Tuning an antibody Fv against the copper chaperone CopZ

The binder covers a face of CopZ, from Bacillaceae, made of two helices and the adjoining loops and strands. One helix presents mostly charged side chains, while the other ends in a loop with exposed backbone.

Target sequence: MELTLEVNGMSCEKCRESVKDALQTLEGVHGVEVLLESGKVHIAYDEAYVSKGLMKEAVRAQGYEAVG

Starting design: VH: QVQLLESGGKLVKPGGSLRLSCAASGFTFSDYWMIWIRQAPGKGLEWISYINRGGNLTIYADSLMGRFTISRDNAKNSLYLQMNSLRTEDTAVYYCARRGSISFDSSGNYLFSVHWGQGTLVTVSS VL: DIVMTQSPLSLPVTPGEPASISCRSSQSLVTITGLNQLEWYLQKPGQSPQLLIYLASNRASGVPDRFSGSGSGTDFTLKISRVEAEDAGVYYCMQDYSDHDTFGGGTKVEIK

Here is the predicted structure of the unmutated complex.
């Protein structure tokens, strides 16, 4: 499965890597790509292990707004 | 049991170089950001540098003026700090630390941890 | 860099009494999602620092509930409801909001 989130507040290199790492910590997330210019995050995942809601909450816990 | 053990601290003359190591065990080293922090004798804590999981992001305190380099070897579970052009004001205990990401337990509560090593003393003196 | 200012510098406390430590940042530490990226650490005599509080108010694992953190934006407080002898040491606040982490200058808690 693939999901693209729009992530607001992610304006720095530390911010991008923190979001990427938080998502990669979730069981079932296989790939994360951050498109810094657009603020979009592309996620490849197994929906048997992780939900869209949990991925959004992982991003929000780092301090950034996730829409998608 | 999480363990971080710094080594390599010793007496060096001003202008010299020194490489510190931090050996990690008891956890998956490649899952964590690593940090160097120092503390001059009788003084407070000063962040020096951090490095992300893969080593592709390194950030340094401006006070280092480009003299130090952080690196990691995930295959050897080791963190390094290369210190060049050492000055007397670099005299400190140097700590490595492991910083996790904010995560969730099975009840949905936040989990977060930072573990520090014991430190290694660097003395820069004539 | 974000400057972190702690007060008091030194805090003598009688065992069983409360203690309160202030930390002020030179700019807001609140994220767009309302999280304050402020941590508290304790360094006991002769030991490495240990994490007490993260996100301004969350206790780290194993930290007794007599420790509580509060505040938002630029003003933060660590409280110890009933100080015990083992709480002696230097307390530091630290911000993780910007690319450069910065610590406060420390507050030394001494047991009278």
């Amino acid at each position: 499965m693939e999901l693209t989130l729009e992530v607001n507040g992610m304006s720095c290199e530390k911010c991008r890597e923190s979001v990427k790492d938080a998502l990669q910590t979730l069981e079932g997330v296989h790939g994360v790509e951050v498109l810094l210019e657009s603020g979009k995050v592309h996620i490849a995942y197994d929906e048997a292990y992780v939900s869209k809601g949990l991925m959004k909450e992982a991003v929000r816990a780092q301090g950034y707004e996730a829409v998608g | 049991q999480v363990q971080l053990l710094e080594s390599g601290g010793k007496l060096v003359k001003p202008g010299g170089s020194l490489r510190l190591s931090c050996a990690a065990s008891g956890f998956t080293f490649s899952d964590y950001w690593m940090i160097w922090i120092r503390q001059a004798p009788g003084k407070g804590l000063e962040w020096i540098s951090y490095i992300n999981r893969g080593g592709n992001l390194t950030i340094y305190a401006d006070s280092l003026m480009g003299r130090f380099t952080i690196s990691r070897d995930n295959a050897k579970n080791s963190l390094y700090l290369q210190m060049n052009s050492l000055r007397t004001e670099d005299t400190a205990v140097y700590y490595c630390a492991r910083r996790g990401s904010i995560s969730f337990d099975s009840s949905g509560n936040y989990l977060f941890s930072v573990h520090w090593g014991q430190g290694t003393l660097v003395t820069v003196s004539s | 860099d974000i400057v972190m200012t702690q007060s008091p510098l030194s805090l003598p406390v009688t065992p069983g009494e409360p203690a309160s430590i202030s930390c002020r940042s030179s700019q807001s530490l609140v994220t767009i999602t309302g999280l304050n990226q402020l941590e508290w650490y304790l360094q006991k005599p002769g030991q490495s620092p240990q994490l007490l509080i993260y996100l301004a108010s969350n206790r780290a694992s194993g930290v007794p509930d007599r420790f509580s953190g509060s505040g938002s934006g630029t003003d933060f407080t660590l409280k110890i409801s009933r100080v015990e002898a083992e709480d002696a040491g230097v307390y530091y606040c630290m911000q993780d909001y910007s690319d450069h982490d910065t610590f406060g200058g420390g507050t030394k808690v001494e047991i009278k």

Numbering is sequential along each chain. Binder residues are marked HC (heavy chain) or LC (light chain), and unmarked residues are the target's. All structures and outcomes are model predictions, untested at the bench.

Initially, the HC lies across E13, K14, E17 and D21, with CDR-H3 reaching E57 and A61. CDR-L1 follows R60 to E65, and CDR-L3 meets C12 and K14. Each round mutates the best design so far, called the reference.

1. Relative to the starting design, LC T31I with LC S98A makes a much poorer predicted binder. In CDR-L1, LC T31 hydrogen-bonds to the G63 backbone, which an isoleucine side chain cannot do. LC S98, in CDR-L3, binds K14 through its own backbone. The variant has no reliable pose, so the cause stays uncertain.

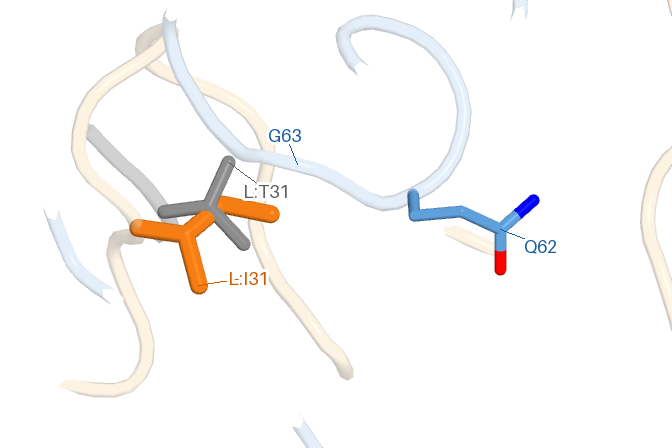
LC T31I near Q62 and G63, with old side chains gray, new ones orange and target residues blue in all close-ups. These views use one predicted model apiece and draw its polar contacts as dashes; the discussion ignores those that don't recur across predictions.

2. With HC I102P and HC Y110I in CDR-H3, the design is predicted to bind better. HC I102 only grazes A61 and Q62, whereas the proline rests on A61 and makes a backbone hydrogen bond to Q62. HC I110 gives up the tyrosine's contact with A61. Proline may steady the loop, though neither mutation is isolated. Both enter the reference.

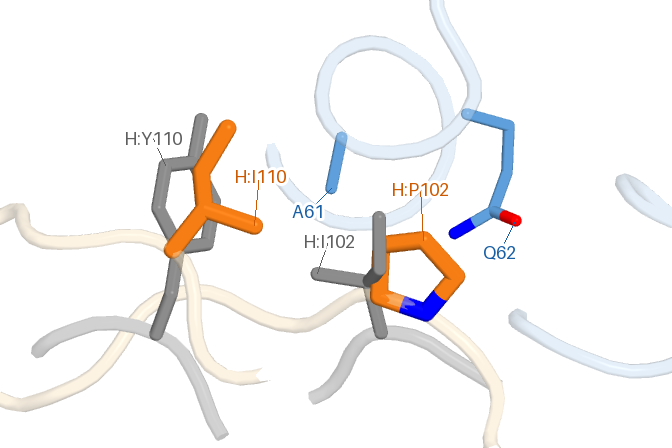
HC I102P and HC Y110I with A61 and Q62.

3. Introduce LC I32V and LC T33Y in CDR-L1, and predicted binding improves greatly. The valine keeps N8 and trades Y64 for G9 and E65. The tyrosine extends the threonine's packing on G63 and Y64 to R60 and E65, bonding backbone to backbone with G63. A smaller residue beside a broad ring may fit this surface better. Both are carried forward.

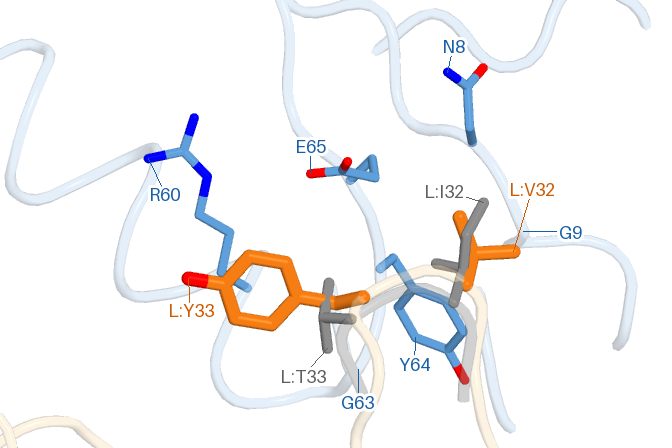
LC I32V and LC T33Y with N8, G9, R60 and G63 to E65.

4. Against this reference, HC W33F with LC D99L gives a far weaker predicted binder. HC W33, in CDR-H1, lies on K14 and E17 and hydrogen-bonds to D21, while LC D99, in CDR-L3, bonds to the K14 backbone. Neither new side chain can hydrogen-bond, which may matter, but no dependable pose emerges.

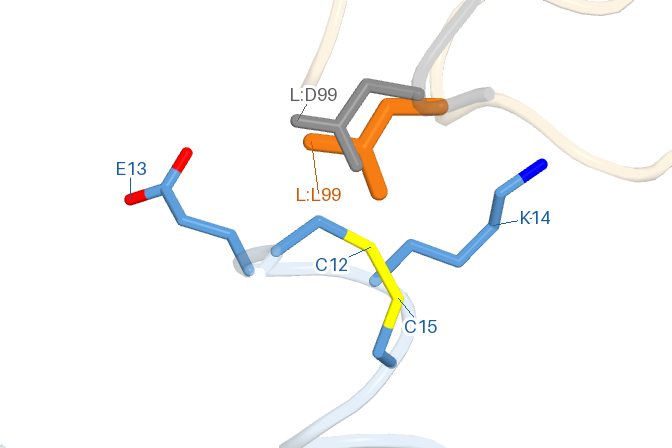
LC D99L laid onto the earlier design's pose, beside C12 to C15.

5. With HC Y50R and LC T31D in place, the design is expected to bind much worse, and its placement is unresolved. HC Y50, in CDR-H2, packs against K14, where arginine would bring like charges together. Aspartate lacks the hydroxyl that LC T31 offers the G63 backbone. Either could be responsible.

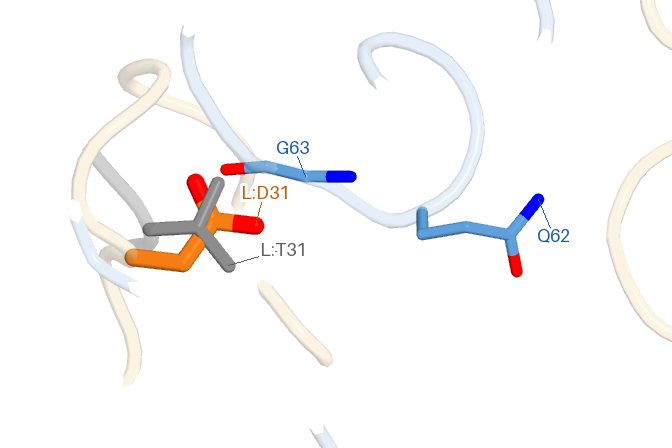
LC T31D laid onto the earlier design's pose, near Q62 and G63.

6. Make HC F104I and LC Q37H, and predicted binding falls steeply. In CDR-H3, the phenylalanine spans E57, R60 and A61, but isoleucine misses R60. The CDR-L1 histidine preserves glutamine's bond to the Q62 backbone. Lost ring coverage is a plausible cause, although the histidine may contribute.

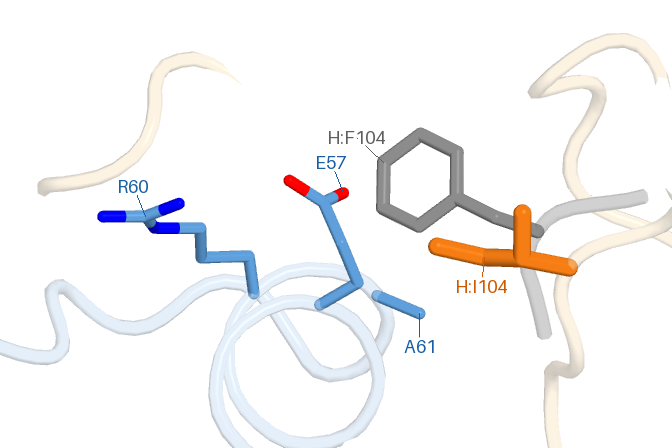
HC F104I with E57, R60 and A61.

7. Compared with the reference, HC F104L with LC D96M makes a much poorer binder in the model. Leucine retains only E57. In CDR-L3, methionine exchanges the salt bridge to K14 for a backbone hydrogen bond. Reduced helix coverage and lost charge pairing probably both count.

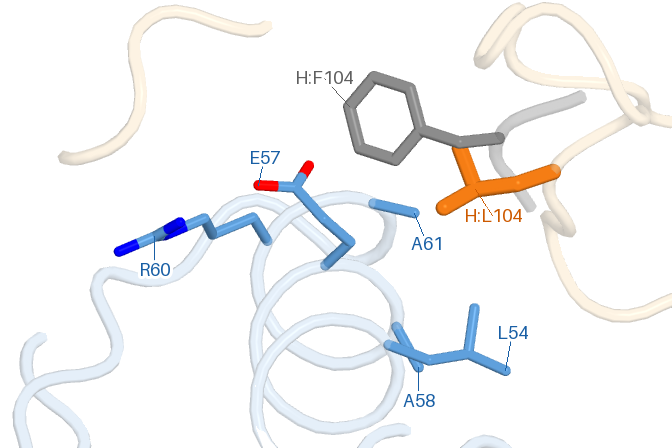
HC F104L with L54, E57, A58, R60 and A61.

8. Carrying HC W33R and LC Y33T, the design is predicted to bind worse. Arginine merely brushes S18 and D21, giving up the tryptophan's packing and hydrogen bond. Threonine reaches the same residues as the tyrosine and adds a bond to G63, though presumably it covers less surface. Their effects cannot be separated.

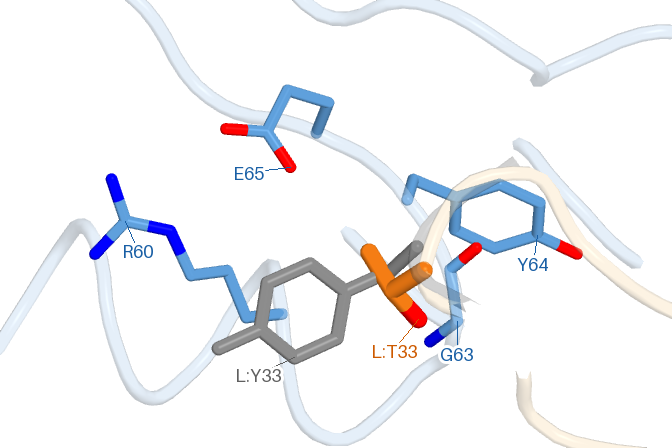
LC Y33T with R60, G63, Y64 and E65.

9. Introduce HC I59L in CDR-H2, and computed binding hardly shifts. Both isomers only skim E13, so branching seems to matter little here. The reference keeps isoleucine.

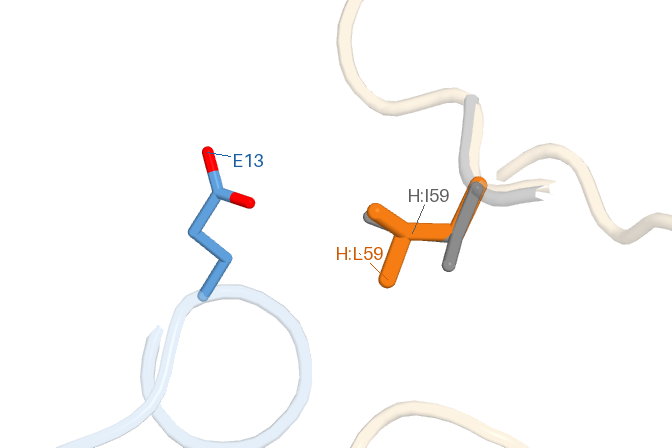
HC I59L beside E13.

10. Relative to the reference, LC Y33E with LC Q37L yields a poorer predicted binder. Glutamate keeps the tyrosine's contacts but puts negative charge near E65. Leucine loses glutamine's bond to the Q62 backbone and finds no lasting partner. Both changes look unfavorable.

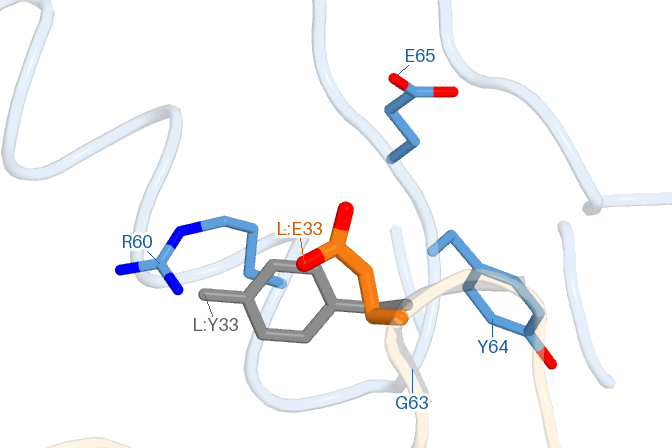
LC Y33E with R60, G63, Y64 and E65.

11. With HC W33Y alone, the design is predicted to bind better. Tyrosine only grazes D21, giving up the tryptophan's contacts, while HC N52 now packs on E17, HC I59 packs on K14 and HC R53 forms a salt bridge with D21. The smaller ring may let CDR-H2 settle, but the same contacts appear in round 8, so they cannot fully explain the gain. The tyrosine joins the reference.

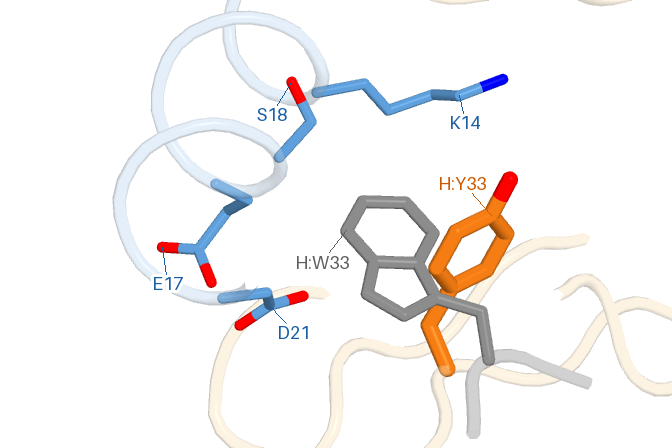
HC W33Y with K14, E17, S18 and D21.

12. Add HC S101P and LC Y97Q, and modelled binding drops sharply. In CDR-H3, the serine barely reaches A22 and Q62, whereas proline presses on D21. HC R53 loses its hydrogen bonds to T25 and the D21 backbone, and HC P102 leaves A61. Position LC 97, in CDR-L3, stays marginal to C12 and C15. Consecutive prolines may distort the loop and disturb its neighbors.

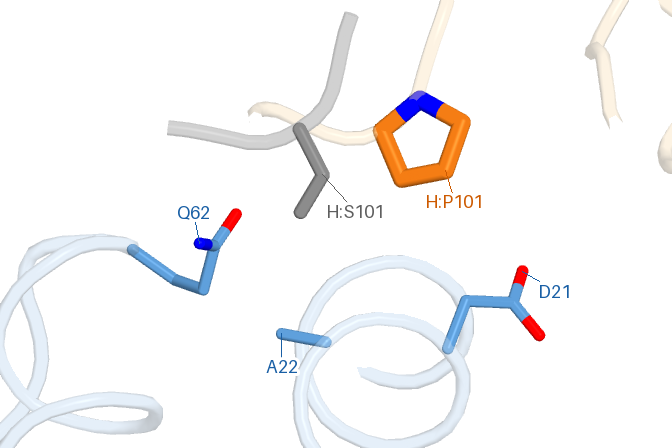
HC S101P with D21, A22 and Q62.

13. Against the reference, LC Y33E with LC Y97L gives a weaker predicted binder. Glutamate again sits near E65, while leucine, like the tyrosine before it, scarcely meets C12 and C15. CDR-H3 also loses some packing on R60 and A61. Charge repulsion would fit both glutamate rounds.

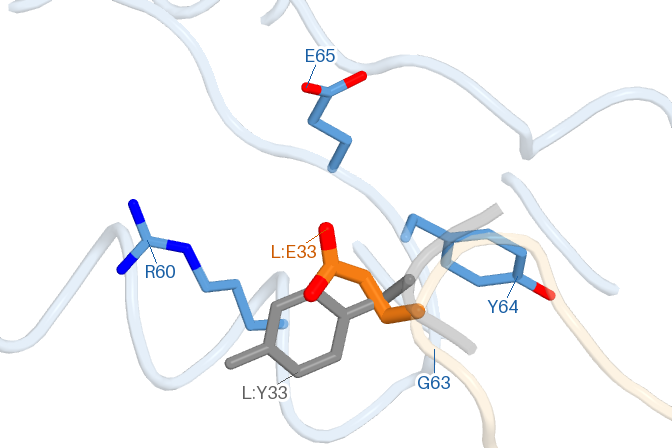
LC Y33E with R60, G63, Y64 and E65.

14. With HC Y50F and HC L57F in CDR-H2, the design is expected to bind far worse. As before, HC 50 packs on K14, and HC 57 on E13 and E17. The contacts do not explain the loss, though a missing hydroxyl or extra bulk could matter on this charged surface.

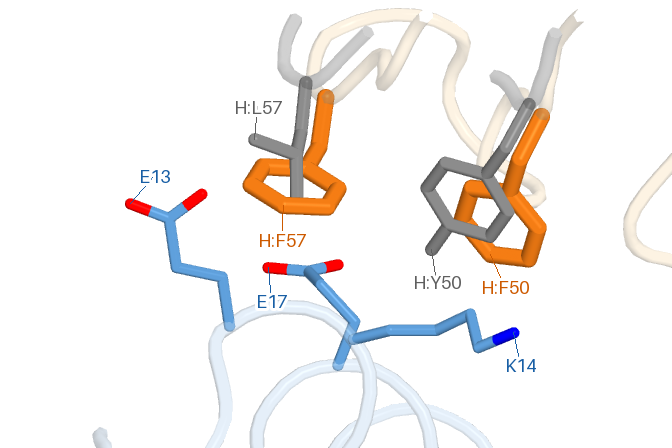
HC Y50F and HC L57F with E13, K14 and E17.

15. Introduce HC P102L and LC D99R, and predicted binding declines heavily, leaving no trustworthy pose. The proline that fits against A61 and Q62 is gone, as is the aspartate that bonds to the E13 and K14 backbone. Arginine might suit E13, but would also approach the positive K14.

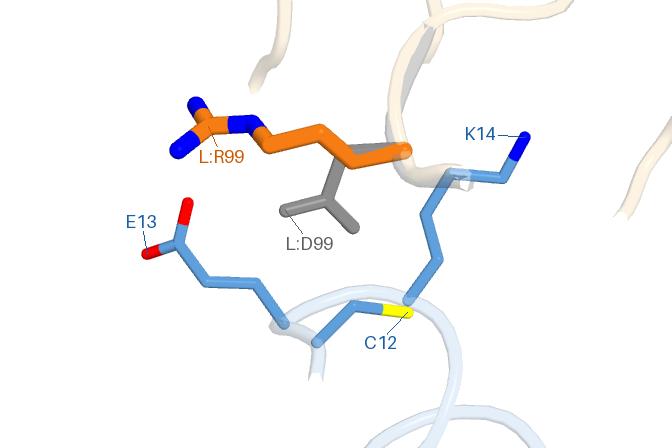
LC D99R laid onto the earlier design's pose, beside C12, E13 and K14.

16. Relative to the reference, HC N52D with LC Y33W makes a much poorer predicted binder. In CDR-H2, aspartate replaces asparagine's hydrogen bond and packing on E17 with a like-charge encounter. Tryptophan keeps the tyrosine's contacts and adds E65. Repulsion is the likelier cause, though tryptophan is not tested alone.

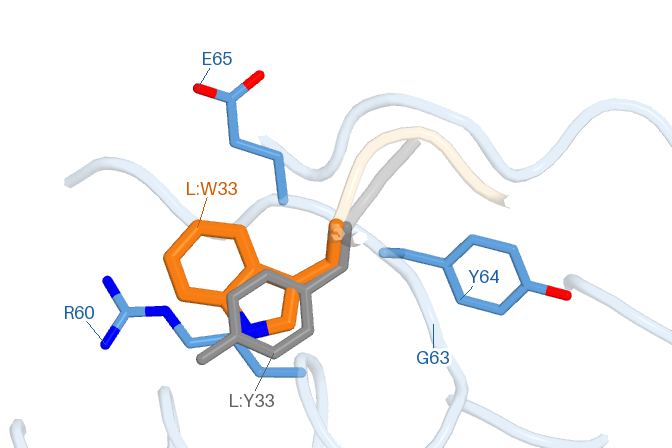
LC Y33W with R60, G63, Y64 and E65.

The best design comes from round 11 and carries HC W33Y, HC I102P, HC Y110I, LC I32V and LC T33Y. It has a confidently modelled interface and is predicted to bind far better than the start.

Final design: VH: QVQLLESGGKLVKPGGSLRLSCAASGFTFSDYYMIWIRQAPGKGLEWISYINRGGNLTIYADSLMGRFTISRDNAKNSLYLQMNSLRTEDTAVYYCARRGSPSFDSSGNILFSVHWGQGTLVTVSS VL: DIVMTQSPLSLPVTPGEPASISCRSSQSLVTVYGLNQLEWYLQKPGQSPQLLIYLASNRASGVPDRFSGSGSGTDFTLKISRVEAEDAGVYYCMQDYSDHDTFGGGTKVEIK

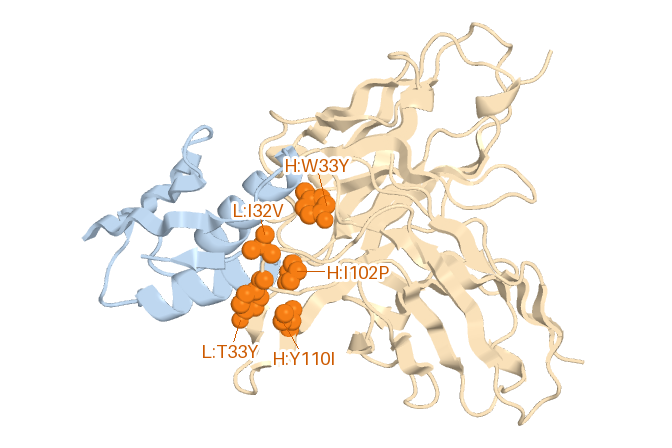
The final complex, with the target pale blue, the binder pale orange and side chains that differ from the start as orange spheres.

On the charged helix, the predictions favor aspartates at LC 96 and LC 101 pairing with K14, and LC D99 meeting the nearby backbone. They favor a neutral hydrogen-bonding HC N52 at E17, a positive HC R53 at D21, and packing from HC Y50 and HC L57. Tyrosine outperforms tryptophan at HC 33, the only gain tied to a single mutation.

Across the second helix and its loop, they favor a compact HC P102 on A61, an aromatic HC F104, and a small LC V32 beside the ring of LC Y33. The polar LC T31 and LC Q37 serve the backbone of G63 and Q62.

They argue against acids facing E17 or E65, added positive charge near K14, aliphatic replacements at HC 104 and proline at HC 101. These warnings come from paired mutations, so each remains an inference.